Target sequence, a PqqD family protein from Nocardiaceae (possibly a single domain of it): MQLRSQDLAVSQLDDETVLLDLRKSSYISIKGSGVELVRLLSDNRSETDLVSALVAKFDVGEAQAATDVRQFLDGMRDRGLLDE

Starting binder sequence, a nanobody: EVQLVESGGGLVQPGGSLRLSCAASGRTSSIYRMGWFRQAPGKGRELVASIRTSDGRTYYPDSVEGRFTISRDNAKRMVYLQMNSLRAEDTAVYYCAANEAFDGKGGDSYWGQGTQVTVSS

Folding the sequences together gives this model.
């Protein structure tokens, strides 16, 4: 899975990422671990890749990282922001 | 629900200045960032200024850095865009926008109607 390549503008602002979904005119601010997830999703990644990256970069257990990744990806899917 | 209303657009000569205003109303306490976007004919909408409500930290793309200034008056629920040294390529419809932070949930965004800025000799 990766970020949708079409009609999506991405900007890095300090410690945040801003997405502009040009199809829906949605202005989305992402902070915290979501910034790293969006950075990784510039390439094709598995859910396991994303969980491993959060565990490696943040002081979080694997179970909590898996929950956070799943919730984040589900929210992204609901908004049509992923190519899978 | 948040409502945004822009004003201050118009016709200006190159090198001139304009100040755009955006009045926010409704449940504004949940707003995480406010910003100004623009859309020129035949082009995609682009961010030109952003301000974080918690601490006032701003962002500008290179195309407007040093020429545009975003500011906020919390008491009046107003956001402003001061545009100086205007150029023909700044001609666009300018939109005020606000959002809530997204962490897998939330992340609603709100838009004004847009205001036309035309830079022409």
């Amino acid at each position: 899975m990766q970020l949708r390549s079409q009609d999506l503008a991405v900007s890095q602002l300090d410690d945040e990422t801003v997405l502009l979904d040009l199809r829906k005119s949605s202005y989305i601010s992402i902070k915290g671990s979501g910034v790293e997830l969006v950075r990784l999703l510039s390439d094709n990644r598995s859910e396991t890749d994303l969980v491993s990256a959060l565990v490696a970069k943040f002081d979080v257990g694997e179970a909590q990282a898996a929950t956070d990744v799943r919730q984040f990806l589900d929210g992204m899917r609901d908004r049509g922001l992923l190519d899978e | 629900e948040v409502q945004l209303v822009e004003s201050g657009g118009g016709l200006v000569q190159p090198g001139g200045s304009l100040r755009l205003s955006c009045a926010a109303s409704g449940r504004t306490s949940s707003i995480y960032r406010m910003g100004w976007f623009r859309q020129a004919p035949g082009k995609g909408r682009e961010l030109v200024a952003s301000i974080r409500t918690s601490d006032g930290r701003t962002y500008y793309p290179d195309s407007v850095e040093g020429r545009f200034t975003i500011s906020r008056d919390n008491a009046k629920r107003m956001v402003y865009l001061q545009m100086n040294s205007l150029r023909a390529e700044d001609t666009a419809v300018y939109y005020c926008a606000a959002n809530e932070a997204f962490d897998g949930k939330g992340g609603d965004s709100y838009w004004g109607q847009g205001t036309q800025v035309t830079v022409s000799s």

Residues are numbered sequentially along each chain, not by an antibody scheme. All structures and binding effects described here were computed, not measured.

The site on the target comprised strands bearing L13, E16, V18, L20 and S26 to I30, adjoining loops including the acidic D14 and D15, and a helical face running from Q71 to R79. In the starting model, binder arginines paired with the acidic residues, framework aromatics lay against target L20 and Y27, and CDR3 reached from strand to helix. Each trial made one substitution in the template, the best design up to that point.

## Trial 1: S109G

Binder S109, in CDR3, lay against target Y27 and hydrogen-bonded to its backbone. Introduced into the template, S109G impaired predicted binding. Glycine only grazed Y27, and binder K105 lost contact with target Q71. The serine hydroxyl probably helped fasten CDR3 to the strand.

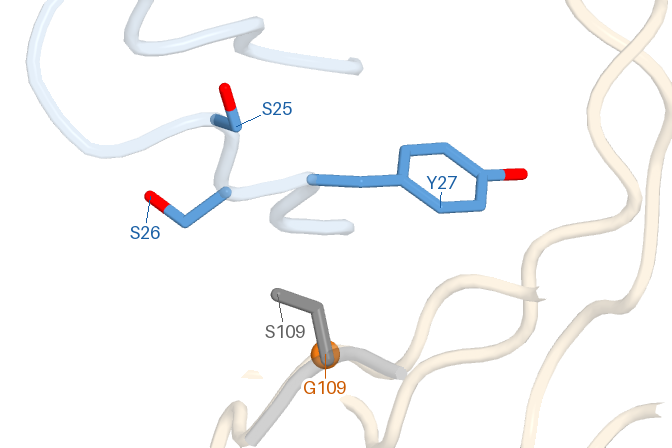
S109G beside target S25, S26 and Y27, with the old side chain gray, the new residue orange and target residues blue. Throughout, dashed lines are the polar contacts of just the one model drawn; a bond that most other predictions lack is treated as absent in the text.

## Trial 2: F102Y

Binder F102, in CDR3, nestled among target I28, I30, F72, G75, M76 and R79, pairing backbones with S29. F102Y decreased the binder's computed affinity. Tyrosine kept these contacts and added hydrogen bonds to the F72 and M76 backbone, but binder D103 and K105 let go of target Q71. Burying a hydroxyl in this largely nonpolar pocket may have cost more than it returned.

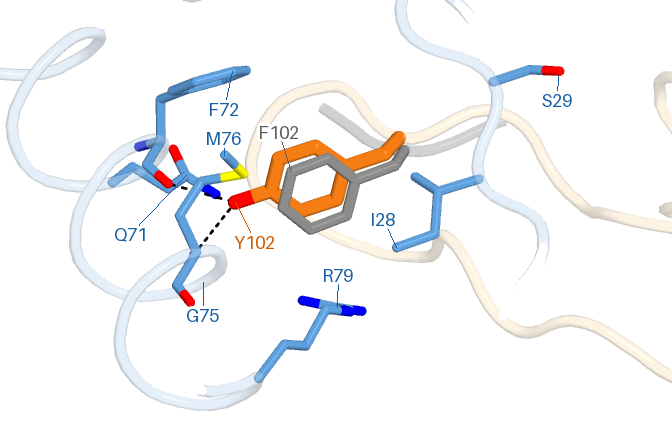
F102Y among target I28, S29, Q71, F72, G75, M76 and R79.

## Trial 3: Y32S

Binder Y32, in CDR1, hydrogen-bonded to target E16 and rested on E16, S29 and K31. The Y32S variant's affinity was estimated to be close to the template's, and tyrosine was retained. Serine merely brushed S29, while binder R33 gained contact with target L13, suggesting that the large ring was dispensable.

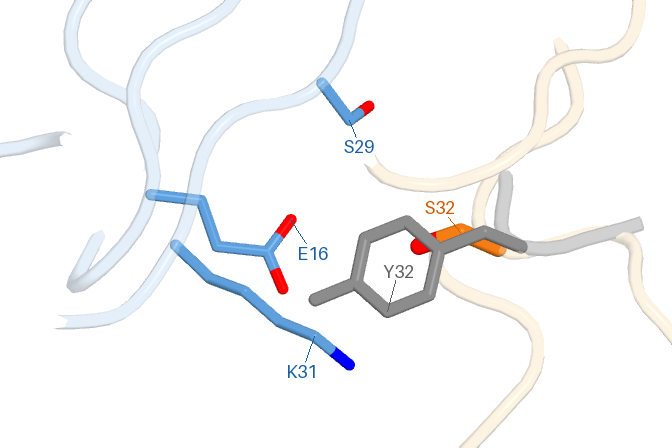
Y32S near target E16, S29 and K31.

## Trial 4: F102H

Binder F102 filled the pocket between the target's strand and helix. Next to the template, the F102H variant was predicted to bind worse. Histidine kept only a faint contact with target S29, and binder D103 lost its bond to target Q71. The smaller, more polar ring apparently suited the pocket poorly.

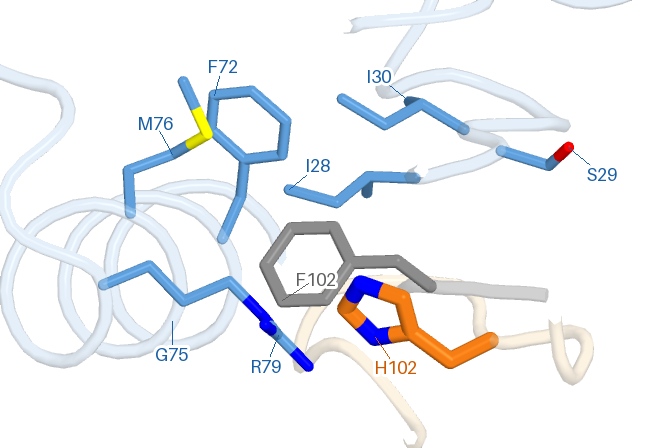
F102H with target I28, S29, I30, F72 and M76.

## Trial 5: Y32I

Y32I replaced the binder tyrosine lying against target E16, S29 and K31. The variant showed a large predicted loss of affinity. It could not be placed reliably on the target, so its contacts were unknown. Since serine had been tolerated, the branched, nonpolar replacement was a likelier cause than the missing ring.

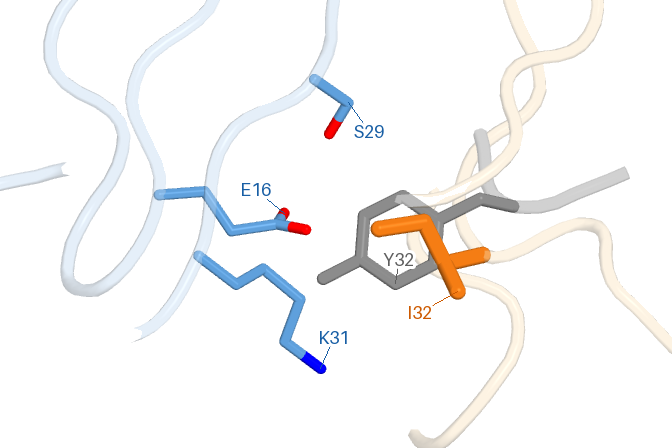
Y32I beside target E16, S29 and K31.

## Trial 6: Y32H

Binder Y32, the hydrogen-bond partner of target E16, was changed to histidine. After Y32H, the binder was predicted to hold the target more tightly, and this variant became the template. Histidine kept the bond and packing with E16 but not the contacts with S29 and K31. A compact polar ring may have served the glutamate with less bulk to accommodate.

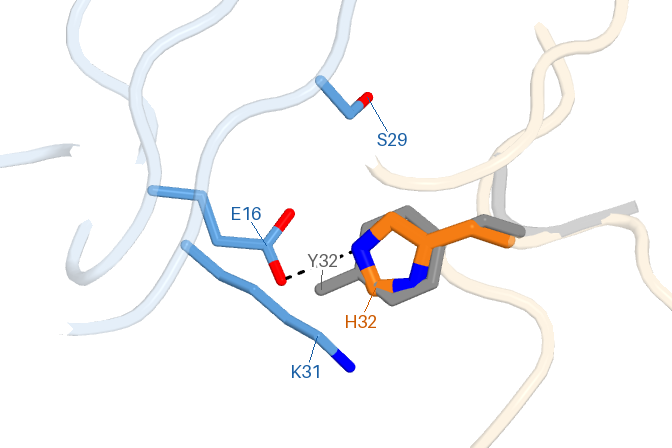
Y32H with target E16, S29 and K31.

## Trial 7: F102R

Binder F102 touched nonpolar target residues including I28, F72 and M76. Placed in the new template, F102R severely impaired modelled binding. Arginine found no stable partner, although binder Y59 picked up target S11. A positive charge was presumably unwelcome in a hydrophobic pocket bordered by target R79.

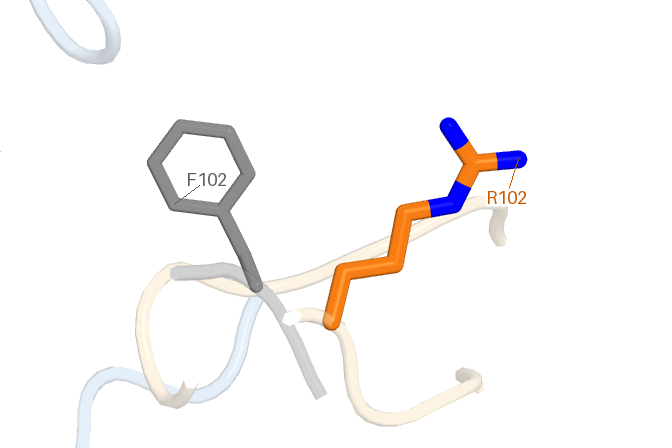
F102R, with the old binder superimposed on the new pose and no target residue near enough to draw.

## Trial 8: F102P

Besides filling the pocket, binder F102 shared a backbone hydrogen bond with target S29. F102P lowered the binder's predicted affinity. Proline sat against target S29 and K31 instead, binder A101 lost target K31, and binder G106 lost its bond to target R79. Lacking both an aromatic ring and a backbone NH, proline probably could perform neither role.

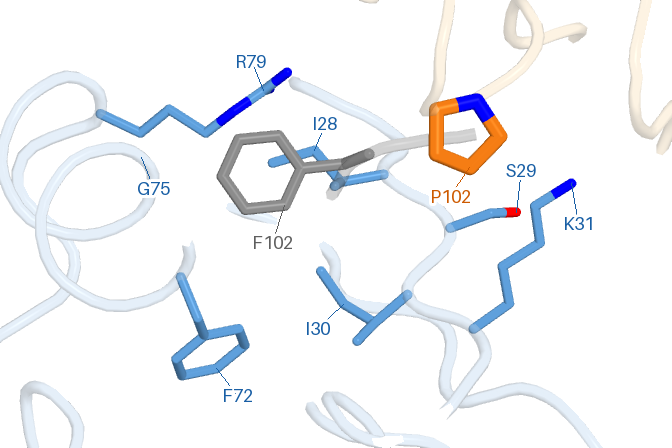
F102P with target I28, S29, I30, K31, F72 and R79.

## Trial 9: S109K

Binder S109 offered a short hydroxyl side chain to the backbone of target Y27. The S109K variant's affinity was estimated to be far below the template's. No dependable binding arrangement emerged. Taken with glycine, this suggested that the position needed a side chain both small and able to hydrogen-bond.

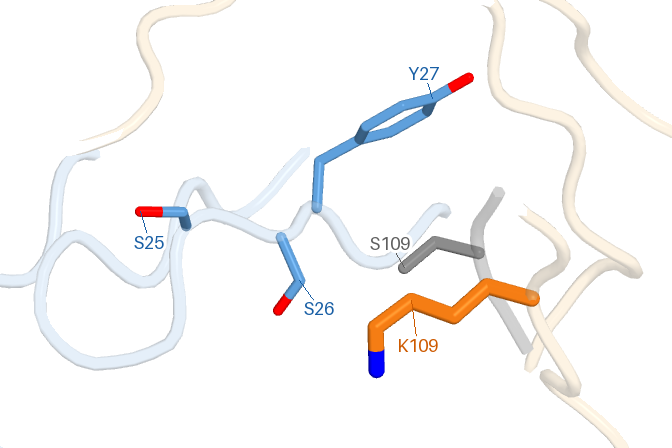
S109K near target S25, S26 and Y27.

## Trial 10: K105I

Binder K105, in CDR3, leaned on target Q71. Compared with the template, the K105I variant was expected to bind worse. Isoleucine contacted target I30, G75, M76 and R79, and its backbone bonded to R79. These were also partners of binder F102, so the two side chains may have competed for one pocket.

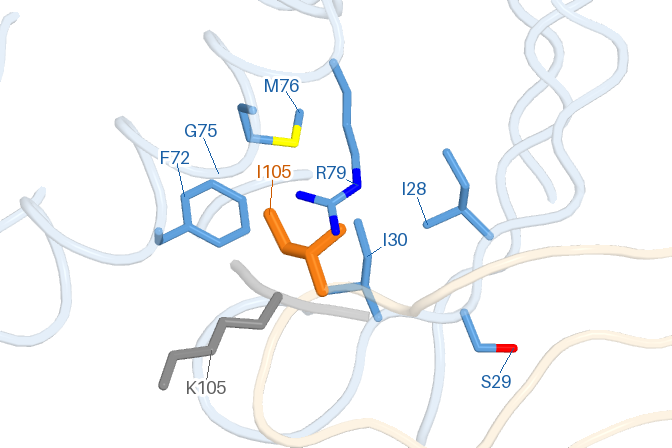
K105I with target I30, G75, M76 and R79, the old binder superimposed on the new pose.

## Trial 11: G106E

Binder G106, in CDR3, hydrogen-bonded through its backbone to target R79. G106E gave a predicted loss of affinity. That bond survived and the backbone of binder K105 added another, but glutamate formed no salt bridge. The contacts did not explain the loss; the loop may have needed glycine's flexibility.

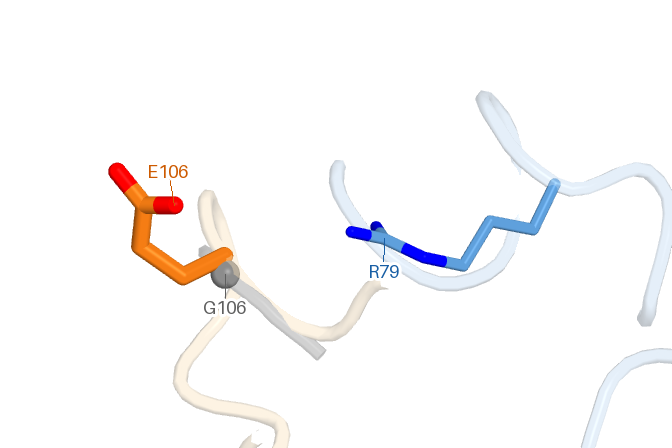
G106E beside target R79.

## Trial 12: F102G

The ring of binder F102 bridged target I28 and the helix. After F102G, the modelled binder held the target more loosely than the template did. Glycine scarcely reached target K31, binder A101 lost that residue, and binder S109 gained target S26. The vacated pocket was the likely cause.

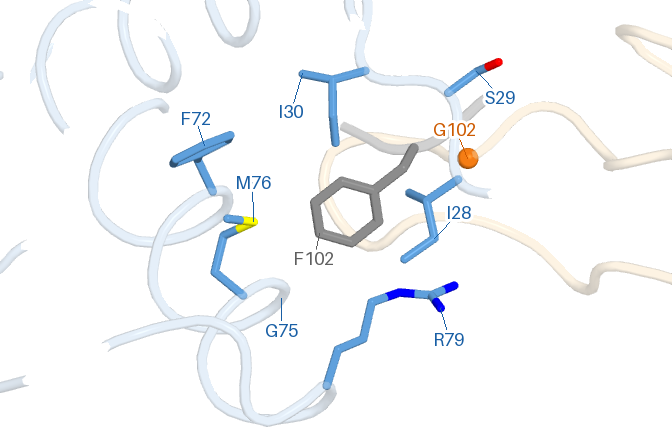
F102G with target I28, I30, F72, M76 and R79.

## Trial 13: F102I

Binder F102 presented a flat ring to target F72, G75 and M76. Swapped into the template, F102I sharply weakened predicted binding. Isoleucine only skimmed target S29 and K31, and binder G106 lost its bond to target R79. Hydrophobicity alone seemed insufficient without phenylalanine's shape and reach.

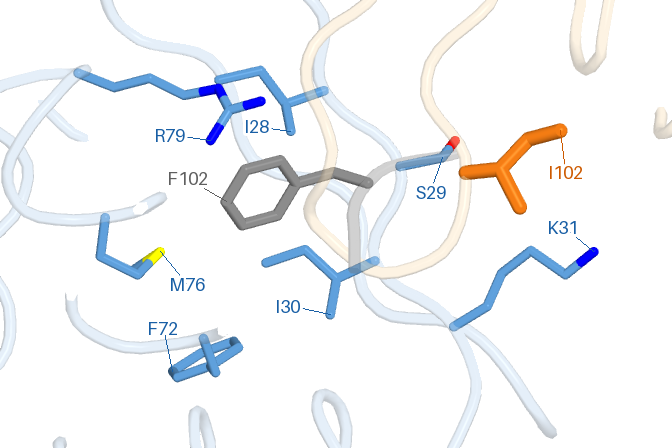
F102I with target I28, S29, K31, F72, M76 and R79.

## Trial 14: N99Y

Binder N99, in CDR3, lay on target Y27 and hydrogen-bonded to its backbone and to S29. N99Y greatly decreased the binder's computed affinity. The resulting complex was too uncertain for contacts to be assigned. Tyrosine was probably too bulky for a position so close to the strand.

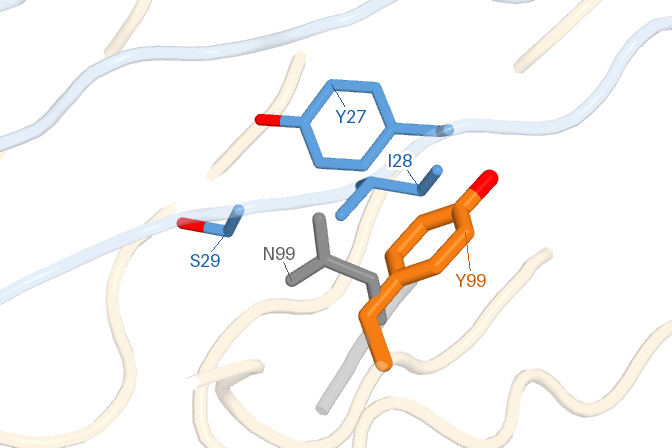
N99Y near target Y27, I28 and S29.

## Trial 15: N99M

Binder N99 linked target Y27 and S29 through its amide. The N99M variant's estimated affinity was much lower than the template's. Methionine touched Y27, I28 and S29 without hydrogen bonding; binder S50 also lost its bond to target Y27, and binder W111 its packing against target S25. Nonpolar contact apparently could not replace the compact amide's bonds.

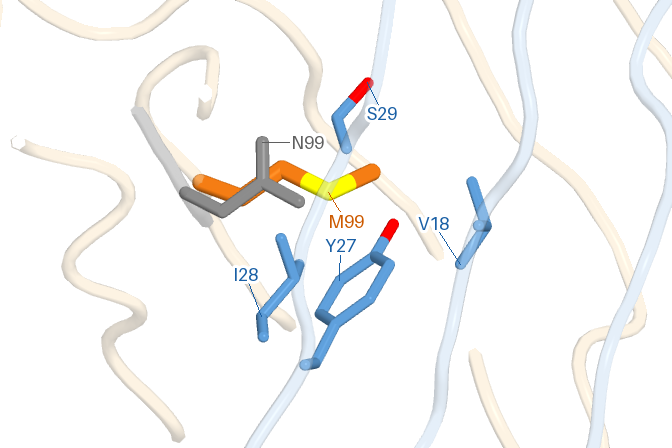
N99M with target V18, Y27, I28 and S29.

## Trial 16: R33I

Binder R33, in CDR1, formed a salt bridge with target E16. Relative to the template, the R33I variant was predicted to bind far worse. Its placement on the target was unresolved. Isoleucine cannot pair with a carboxylate, which suggested that this bridge helped anchor the binder.

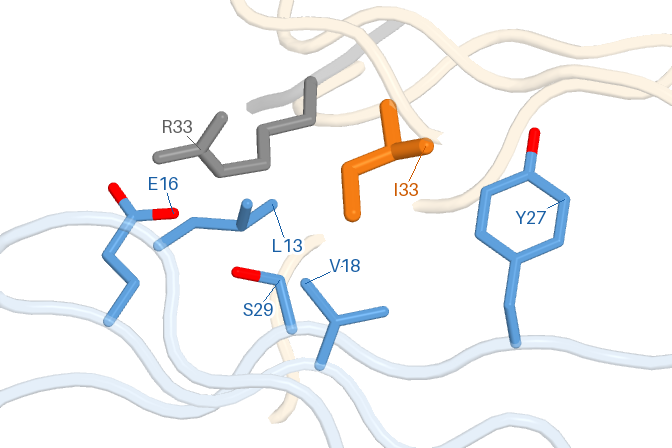
R33I with target L13, E16, V18, Y27 and S29.

## Trial 17: R57S

Binder R57, in CDR2, rested against target D14 in a salt bridge. R57S left predicted affinity about level, and the template was kept. Serine made no lasting contact. The bridge evidently added little, perhaps because water competed for both charges.

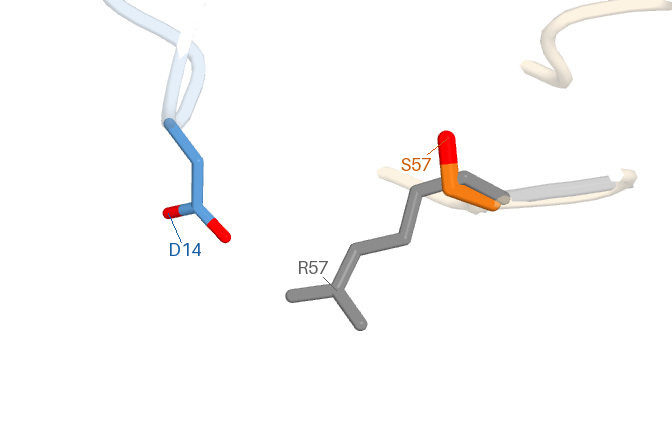
R57S beside target D14.

## Trial 18: G35I

Binder G35, in CDR1, made only marginal contact with target Y27. After G35I, the binder was predicted to grip the target more tightly, and the substitution joined Y32H in the template. Isoleucine packed against target V18 and Y27, and the backbones of binder R33, A98 and N99 gained hydrogen bonds to Y27. Binder S50 lost its bond to Y27, and binder H32 its packing against target E16. Filling a gap probably reseated Y27 among its new partners.

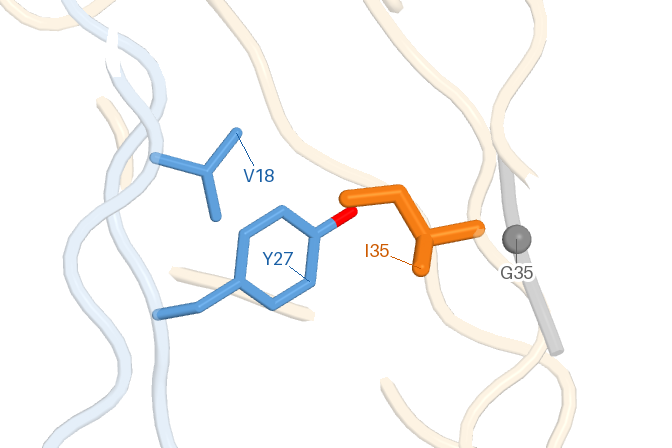
G35I with target V18 and Y27.

## Trial 19: G104S

Binder G104, in CDR3, lightly touched target Q71, F72, G75 and R79. Introduced into the template, G104S impaired predicted binding. Serine settled against Q71, but binder D103 and K105 lost their contacts with it, and binder N99 lost a hydrogen bond to target Y27. Even a small side chain may have displaced the loop.

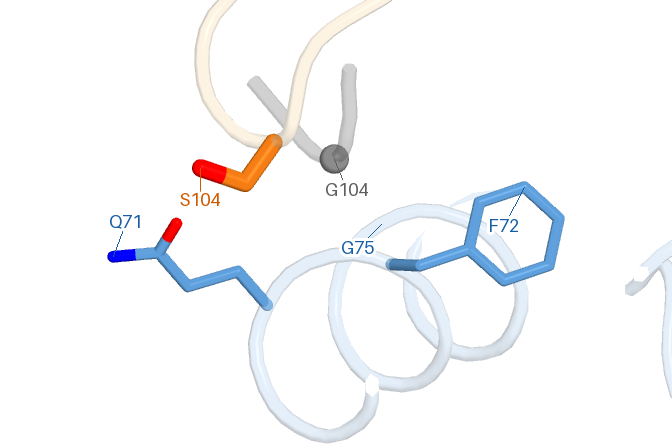
G104S near target Q71, F72 and G75.

## Final design

The best design was Y32H/G35I, predicted to bind far better than the starting nanobody.

Its sequence: EVQLVESGGGLVQPGGSLRLSCAASGRTSSIHRMIWFRQAPGKGRELVASIRTSDGRTYYPDSVEGRFTISRDNAKRMVYLQMNSLRAEDTAVYYCAANEAFDGKGGDSYWGQGTQVTVSS

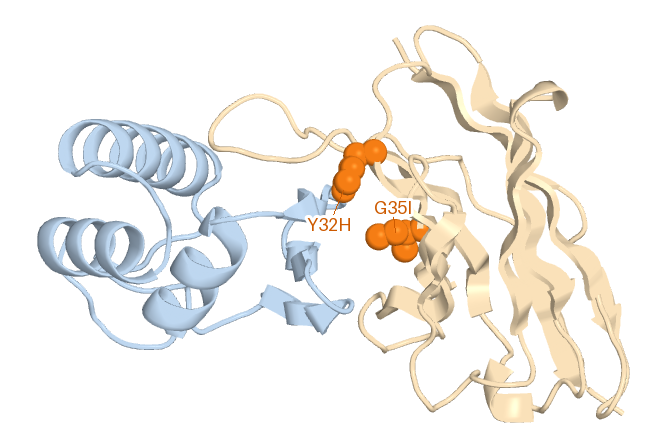
The whole Y32H/G35I complex, with the target pale blue, the binder pale orange and the substituted side chains as orange spheres.

## What the target wants from a binder

The predictions favored a binder that enclosed target Y27, with isoleucine at binder position 35 also reaching target V18, and the short polar N99 and S109 bonding to the strand backbone. Binder F37 and W111 lined this region but were not varied. The pocket between strand and helix preferred phenylalanine at binder position 102 over every replacement tried. At target E16, the models favored binder R33 and a polar residue at 32, histidine most of all, whereas binder R57's salt bridge was expendable.

The predictions argued against bulky side chains at binder positions 99 and 109, glycine at 109, and isoleucine at 32, 33 or 105, and for keeping the glycines at 104 and 106. New contacts alone were a poor guide: F102Y, K105I and G104S each made some, yet all lowered predicted affinity.